The target is an R3H domain-containing protein from Candidatus Roizmanbacteria.

Target sequence: MEKKQVVQAETEALLKKIVLQYTLEVIEDQGAFQIIVKTEEAPTLIGRHGETVRSFQKILEVVLFQLFKEPVRILINVNDYREKQTERLNEMAREYAQKTLDSKTAGYINDLSSYERRIIHQLITTEYPDLTSYSVGEGRDRQLVVDLKENAPPTTTQE

Starting binder sequence: SLEEIFDKIYEENKGSLKELFRILFPDASEEEQEKFLEEIREYYKEHGDFDTAEDAEEALEEM

Computed backbone of the complex, before any changes:
Amino acid sequence: MEKKQVVQAETEALLKKIVLQYTLEVIEDQGAFQIIVKTEEAPTLIGRHGETVRSFQKILEVVLFQLFKEPVRILINVNDYREKQTERLNEMAREYAQKTLDSKTAGYINDLSSYERRIIHQLITTEYPDLTSYSVGEGRDRQLVVDLKENAPPTTTQE
Amino acid sequence: SLEEIFDKIYEENKGSLKELFRILFPDASEEEQEKFLEEIREYYKEHGDFDTAEDAEEALEEM
């Protein structure tokens, strides 16, 4: 079986255990595979903060590694979730960044996954050279702090 | 370090991985589950950032 056909078959074998109805398209591009899922059961497949679809991707990548004895890069997207999530996170990052610039005080963002904090941090670093961000707290209480670099020199403890 | 970052991210997501694994592989023993979870950990330590969809997209563009 061609590698693309195996990727599709393995994806469907697992996907059937999560959702009842879906469409699946596998697009090979330069040795990697985009796996496009459309379903009315998207919340079930995506999970809270995208946890389910990210876990699904991790499990599938290891299954494919065991089959092919080499890494098989895949990217799973459910109902354009990746694009929608990125848009929401970028908008949130810009809103907190602008609020911090206007107020000159730190902003605190709650209820983010580690992935979501990284996306926001990356945008802050790239688009807001006068700002910094870092995480405080642990577990579910972990917050992302957005603050001015000038207000948060290495000795600043308030963020 | 990247190792400390990976270990922290893995622990934060381990519950979700266990739950989904049981759904996907209901006949797997607890021992088989733990071995697979360790394989996930080792895979991402060697081949990629455990929690970043953007890293996967960047790798595609570099190929």

All structures and binding outcomes here are computed predictions, not measurements.

## Step 1: L17H, I23K

In the binder's first helix, Leu17 packs against target Ser55, Lys58 and Ile59, while Ile23 grazes target Lys17. Does the L17H, I23K variant outperform the starting design at binding?

Prediction: Yes, and it becomes the running best. The binder shifts, and its His17 and Ser16 both hydrogen-bond to target Ser55, while Lys23 stays peripheral. A polar partner probably suits that serine, though neither mutation is tested alone.

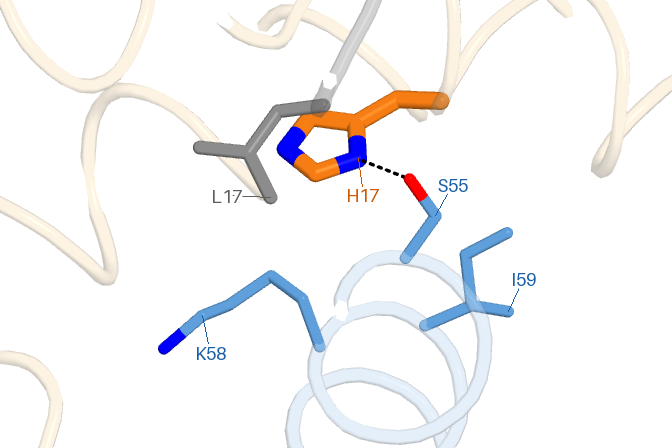
L17H beside target Ser55, Lys58 and Ile59, with the old side chain gray, the new one orange and target residues blue. Here and below, any dashes link polar atoms that lie close in one sampled model; the text counts only contacts that most of the models share.

## Step 2: L20N, K23F

Binder Leu20 nestles among target Ile18, Thr52, Ser55, Phe56 and Ile59; Lys23 brushes target Lys17 and Thr44. What is the net effect of L20N and K23F on binding?

Prediction: A large loss, with no reliable pose. Polar asparagine likely suits this mostly hydrophobic patch poorly.

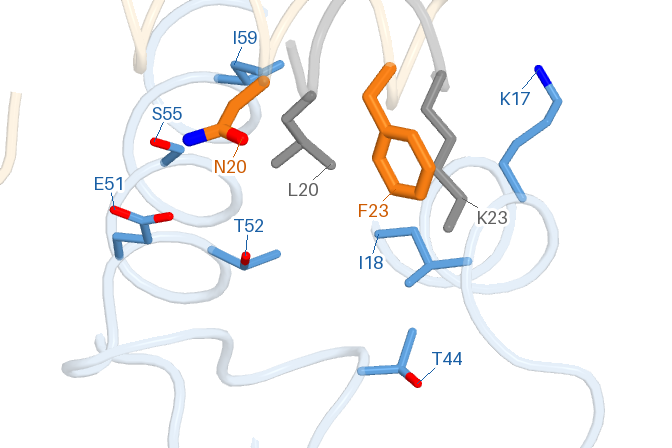
L20N and K23F laid onto the earlier pose, near target Lys17, Ile18, Thr52 and Ile59.

## Step 3: F21Y, D49S, E54D

Binder Phe21 grazes target Ile59, and Glu54 has no steady partner. The binder's loop residue Asp49 salt-bridges target Lys58 but lies near the like-charged Glu61. Is binding better after F21Y, D49S and E54D, or not?

Prediction: Not better; about the same, so the running best stays. Ser49 hydrogen-bonds to target Lys58 and Glu61, and Asp54 meets target Tyr115. Relieving the repulsion may offset losing the salt bridge.

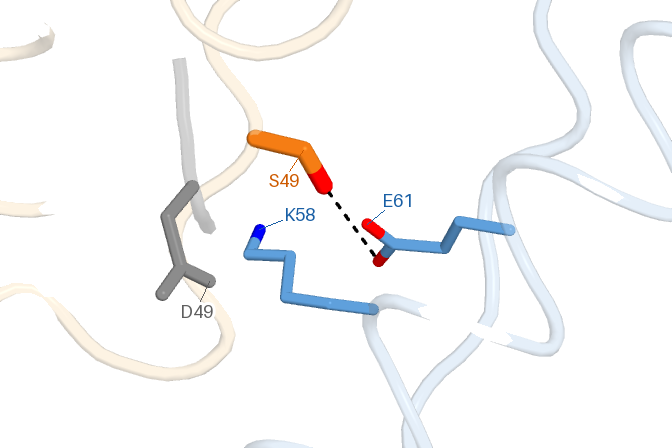
D49S beside target Lys58 and Glu61.

## Step 4: K23I, E39K

Binder Lys23 lies at the interface's edge, and Glu39, in the second helix, hydrogen-bonds to target Gln66. Are K23I and E39K positive, negative or null for affinity?

Prediction: Null, most likely, and neither is kept. Lys39 gives up the hydrogen bond, which seems dispensable. Restoring Ile23 at no evident cost also points to His17 as the useful change in step 1.

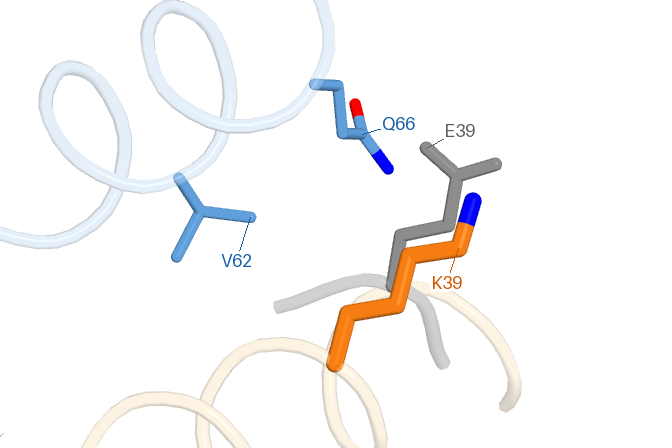
E39K beside target Val62 and Gln66.

## Step 5: L24W, E58L

Binder Leu24 packs against target Leu14, Lys17, Ile18, Phe56 and Ile59, with a backbone hydrogen bond to Lys17. Glu58, in the third helix, skims target Arg118. Does the L24W, E58L variant outperform the running best?

Prediction: No, it falls far short and finds no dependable pose. Tryptophan may be too bulky for the space leucine fills.

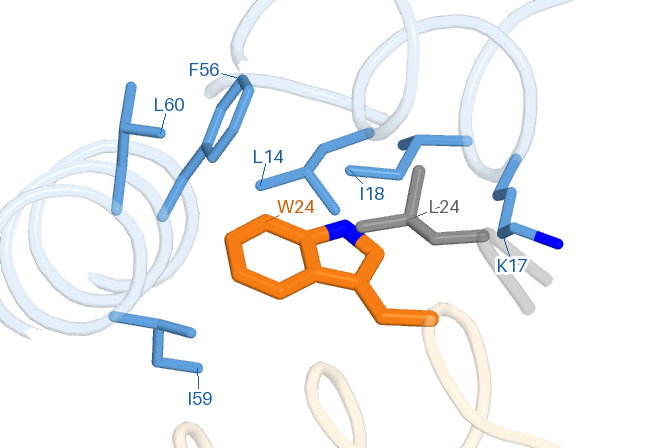
L24W among target Leu14, Lys17, Ile18, Phe56 and Ile59.

## Step 6: L20Q, K23E, Y43F

Binder Leu20 occupies the hydrophobic patch, Lys23 borders it, and Tyr43 rests on target Glu61, Val62 and Phe65. What do L20Q, K23E and Y43F do to binding overall?

Prediction: They cause a large loss, leaving the pose uncertain. Another polar residue at position 20 is the likeliest cause, though the others may contribute.

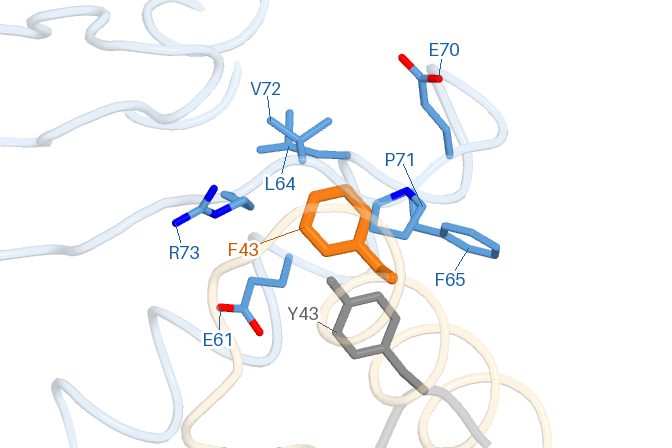
Y43F laid onto the earlier pose, near target Glu61, Phe65 and Pro71.

## Step 7: L24R, F36A, D55E

Alongside Leu24 in the patch, binder Phe36 covers target Ile59, Val62 and Val63, and Asp55 touches target Tyr115. Is binding better after L24R, F36A and D55E?

Prediction: No, it is far worse, without a credible pose. Putting a charge in the patch and removing an aromatic ring could each undermine the hydrophobic packing.

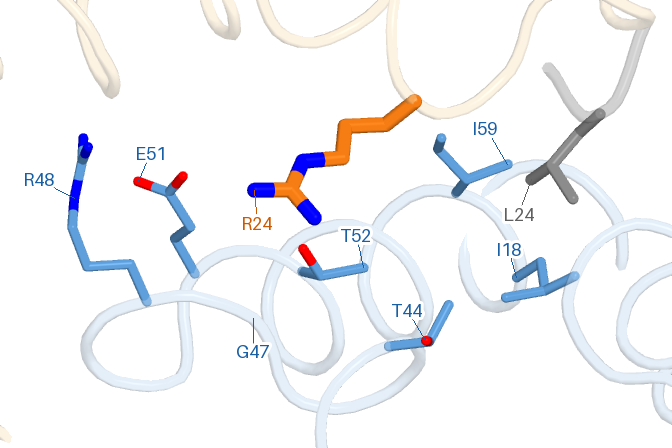
L24R laid onto the earlier pose, near target Ile18, Glu51, Thr52 and Ile59.

## Step 8: N13F, L20R, F36I

Binder Asn13 lightly touches target Arg54 and Ser55, while Leu20 and Phe36 flank target Ile59. How would you rate N13F, L20R and F36I for affinity?

Prediction: Strongly negative, with no trustworthy pose. Arginine is probably too long and charged for position 20, and isoleucine may cover less than Phe36 does.

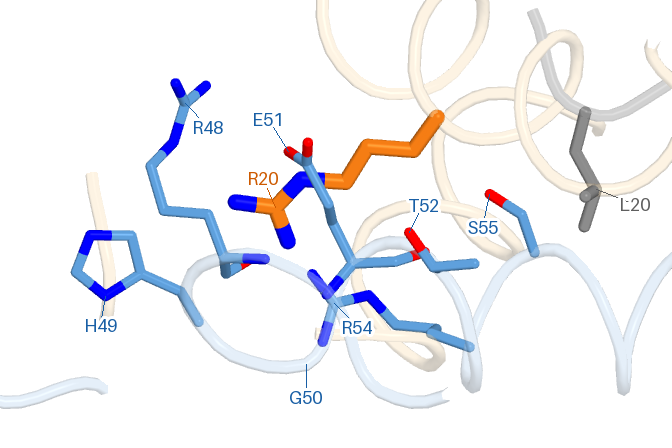
L20R laid onto the earlier pose, near target Glu51, Thr52, Arg54 and Ser55.

## Step 9: K23E, L24R

Binder Lys23 and Leu24 both meet target Lys17, the first lightly and the second closely. Does the K23E, L24R variant beat the running best?

Prediction: No, it badly underperforms, and its placement is unresolved. Arg24 now fares poorly with Phe36 intact, suggesting that the patch resists charge, although K23E is not cleared.

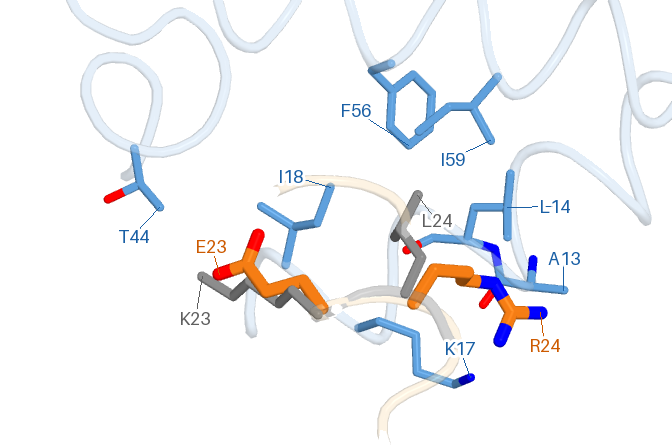
L24R and K23E laid onto the earlier pose, near target Leu14, Lys17, Ile18 and Phe56.

## Step 10: F21I, E62W

Binder Phe21 only skims target Ile59, and Glu62, in the third helix, has no lasting contact. What is the net effect of F21I and E62W?

Prediction: A net loss in binding. Ile21 packs against target Ile59 and Trp62 against target Arg118, but binder Ser16 and Leu24 lose their hydrogen bonds. Those bonds may be worth more than the added packing.

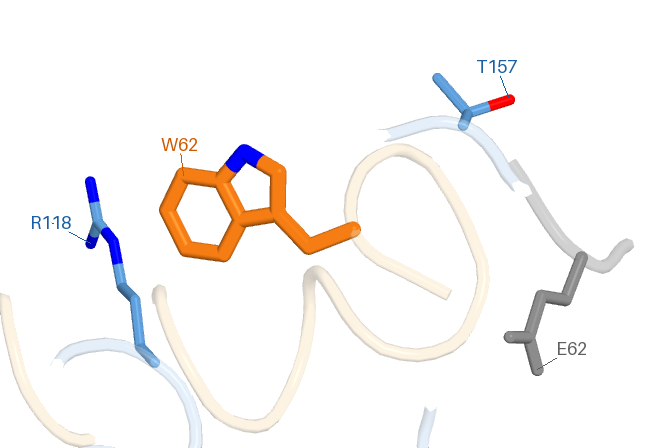
E62W near target Arg118 and Thr157, with the old binder laid onto the new pose.

## Step 11: H47F, D51E, D55S

Binder His47 lies on target Phe65 and Pro71. In the following loop, Asp51 salt-bridges target Arg82 and Asp55 touches target Tyr115. Is binding better after H47F, D51E and D55S, or not?

Prediction: Better, yes, and this becomes the running best. Binder Phe47 keeps histidine's partners, Ser55 loses contact, and Glu51 bridges both target Arg54 and Arg82 while packing against Tyr115. Glutamate's reach and phenylalanine's nonpolar ring may both help, but their shares cannot be separated.

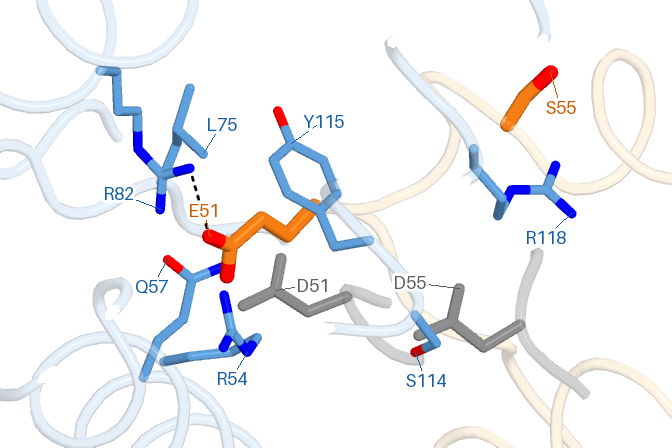
D51E and D55S near target Arg54, Arg82 and Tyr115.

## Step 12: L24M, F36Y, F50K

Binder Leu24 and Phe36 pack around target Ile59, and Phe50 leans on target Glu61 and Arg73. Are L24M, F36Y and F50K positive, negative or null for affinity?

Prediction: Strongly negative. Met24 loses its hold on target Lys17, and Lys50 makes no steady contact. Tyr36 keeps its packing and hydrogen-bonds to the target's Ile59 backbone, apparently too little to compensate.

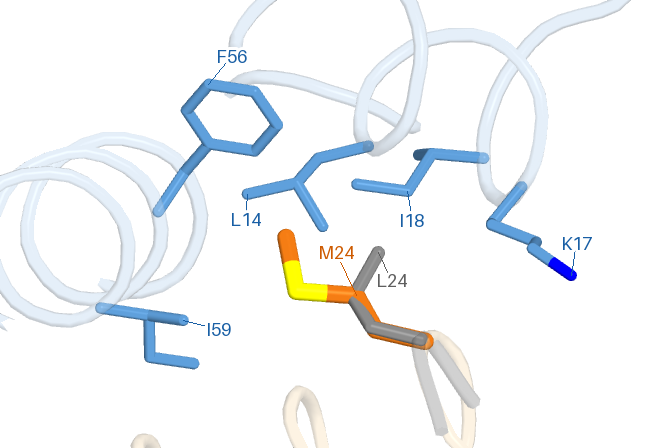
L24M among target Leu14, Lys17, Ile18, Phe56 and Ile59.

## Step 13: F21Y, E57Q

Binder Phe21 brushes target Ile59, and Glu57 has no regular partner. Does the F21Y, E57Q variant outperform the running best?

Prediction: No, they perform alike, and the variant is set aside. Contacts at both positions are unchanged, so the added hydroxyl and lost charge seem unimportant.

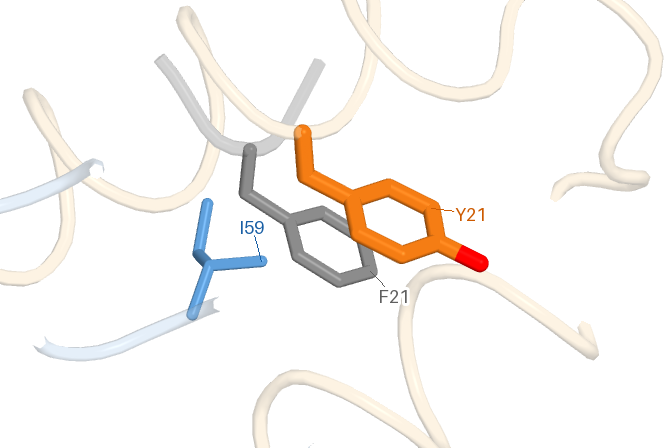
F21Y beside target Ile59.

## Step 14: E57Q, E62Q, M63Q

Near the binder's C-terminus, Glu57, Glu62 and Met63 all lack steady target contacts. What is the net effect of E57Q, E62Q and M63Q on binding?

Prediction: Essentially none, so the running best stands. Gln62 merely grazes target Gln158; these positions probably lie too far out to matter.

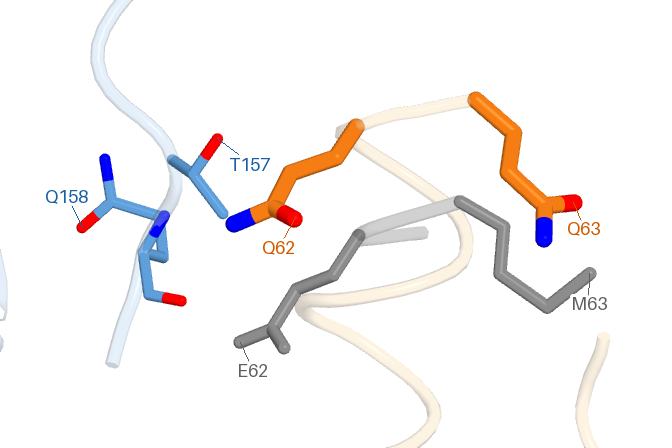
E62Q and M63Q near target Thr157 and Gln158, with the old binder laid onto the new pose.

## Step 15: A59L, L60A

Binder Ala59 and Leu60, in the third helix, make no sustained contact with the target. Is binding better after A59L and L60A?

Prediction: Not better; about unchanged, and neither carries forward. Leu59 just reaches target Arg118, likely too lightly to help.

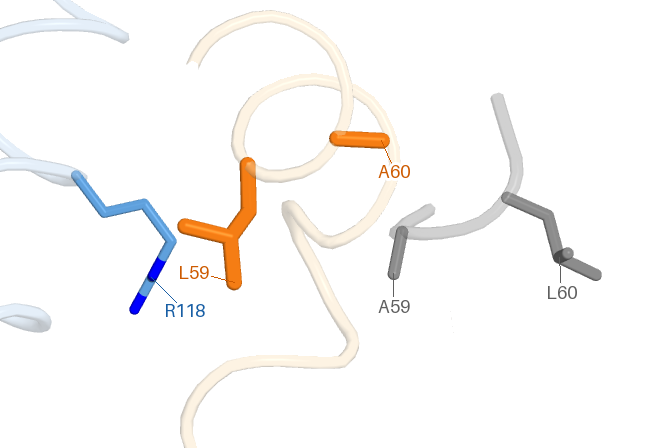
A59L and L60A near target Arg118, with the old binder laid onto the new pose.

## Step 16: Y43L, E57Q

Binder Tyr43 packs against target Glu61, Val62 and Phe65, while Glu57 is unengaged. How would you rate Y43L and E57Q for affinity?

Prediction: Null, most likely, so the running best remains. Leu43 keeps target Glu61 and Val62 but loses Phe65. The pose shifts, bringing binder Glu39 onto target Val62 and Glu46 onto target Pro71, which may compensate.

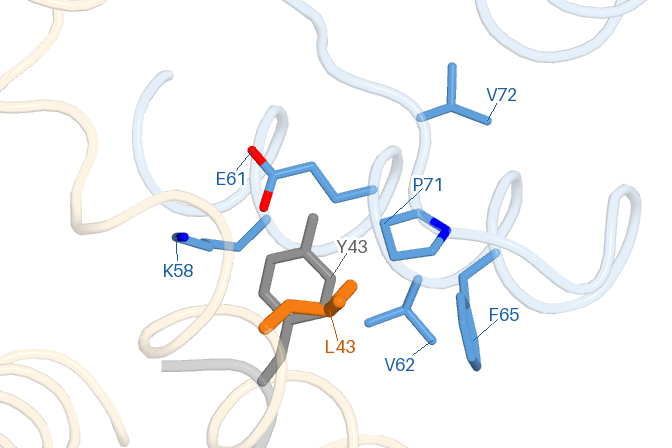
Y43L near target Glu61, Val62 and Phe65.

## Step 17: Y43F, F47I

Binder Tyr43 and Phe47 share target Phe65, and Phe47 also covers target Pro71. Does the Y43F, F47I variant outperform the running best?

Prediction: No, it is far weaker. In a shifted pose, Phe43 retains tyrosine's partners, but Ile47 loses contact. Since position 43 tolerates leucine, losing the ring at 47 is the likelier cause.

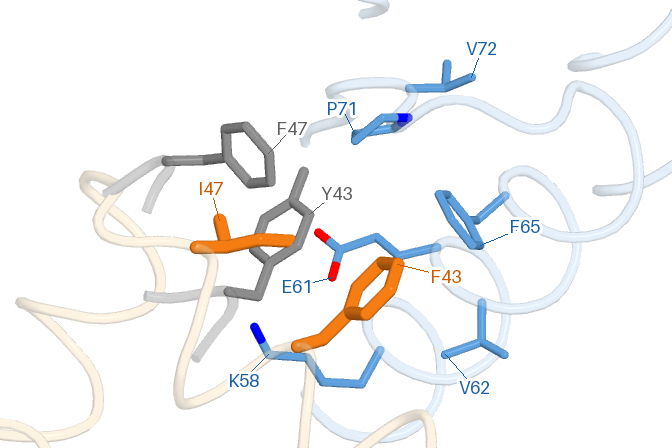
Y43F and F47I near target Val62, Phe65 and Pro71.

## Step 18: F21Y, E57Q, E62Q

Binder Phe21 sits at the fringe of target Ile59; Glu57 and Glu62 hold nothing steadily. What is the net effect of F21Y, E57Q and E62Q?

Prediction: No appreciable effect on binding, and none is retained. Tyr21 still grazes target Ile59 and the glutamines gain no partners, consistent with their earlier neutral showings.

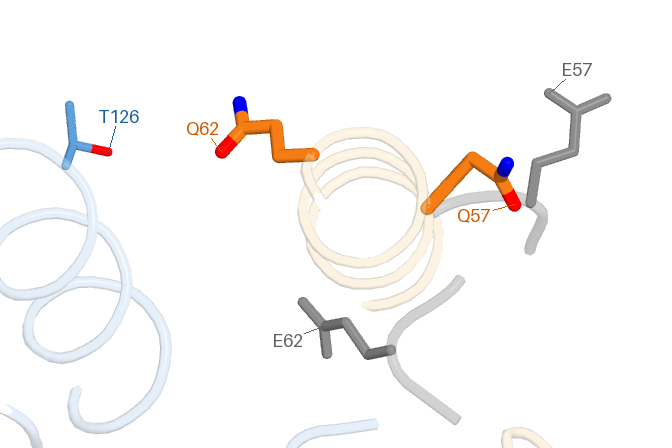
E62Q and E57Q near target Thr126, with the old binder laid onto the new pose.

## Step 19: I5W, H17D, L20N

Binder Ile5 has no steady contact, His17 hydrogen-bonds to target Ser55, and Leu20 fills the hydrophobic patch. Is binding better after I5W, H17D and L20N, or not?

Prediction: It is much worse. Trp5 stays unengaged. Asp17 salt-bridges target Lys58, but binder Asp49 loses its own bridge there. Asn20 no longer packs against target Ile18, Phe56 or Ile59, probably the main cost.

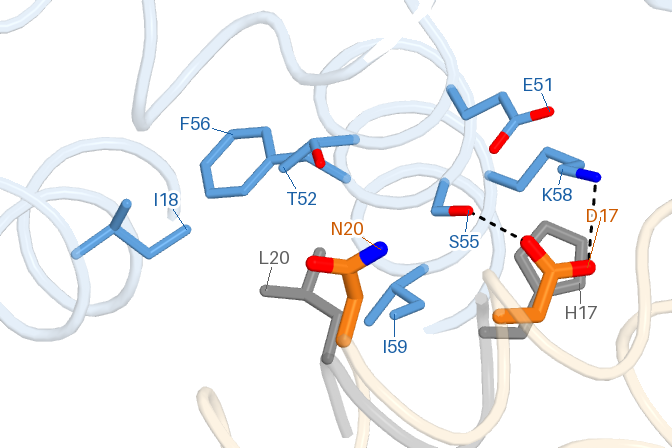
L20N and H17D near target Ile18, Ser55, Phe56, Lys58 and Ile59.

## What the predictions favor

The best design comes from step 11. It carries L17H, I23K, H47F, D51E and D55S, and is predicted to bind far better than the start.

Final binder sequence: SLEEIFDKIYEENKGSHKELFRKLFPDASEEEQEKFLEEIREYYKEFGDFETAESAEEALEEM

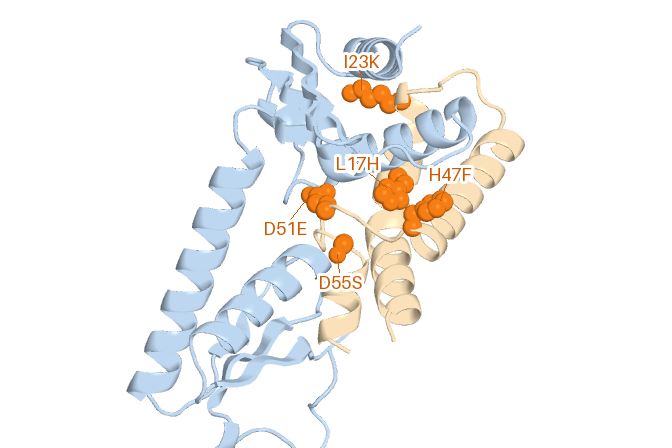
The final complex, with the target pale blue, the binder pale orange and side chains that differ from the start as orange spheres.

The predictions favor leucines at binder positions 20 and 24, against the hydrophobic patch of target Leu14, Ile18, Phe56 and Ile59. Binder Phe36 extends this packing to target Val62 and Val63, an aromatic ring at 47 covers target Phe65 and Pro71, and Phe50 rests on target Glu61 and Arg73.

Around that core, they favor hydrogen bonds from binder Ser16 and His17 to target Ser55, and a glutamate at binder position 51 between target Arg54 and Arg82. Binder positions 23, 39 and 43 and much of the third helix appear more forgiving.

They argue against polar or charged residues at binder position 20, bulk or charge at 24, losing the ring at 47, and adding packing at the expense of existing hydrogen bonds. Because every step combines mutations, these preferences for single positions remain inferences.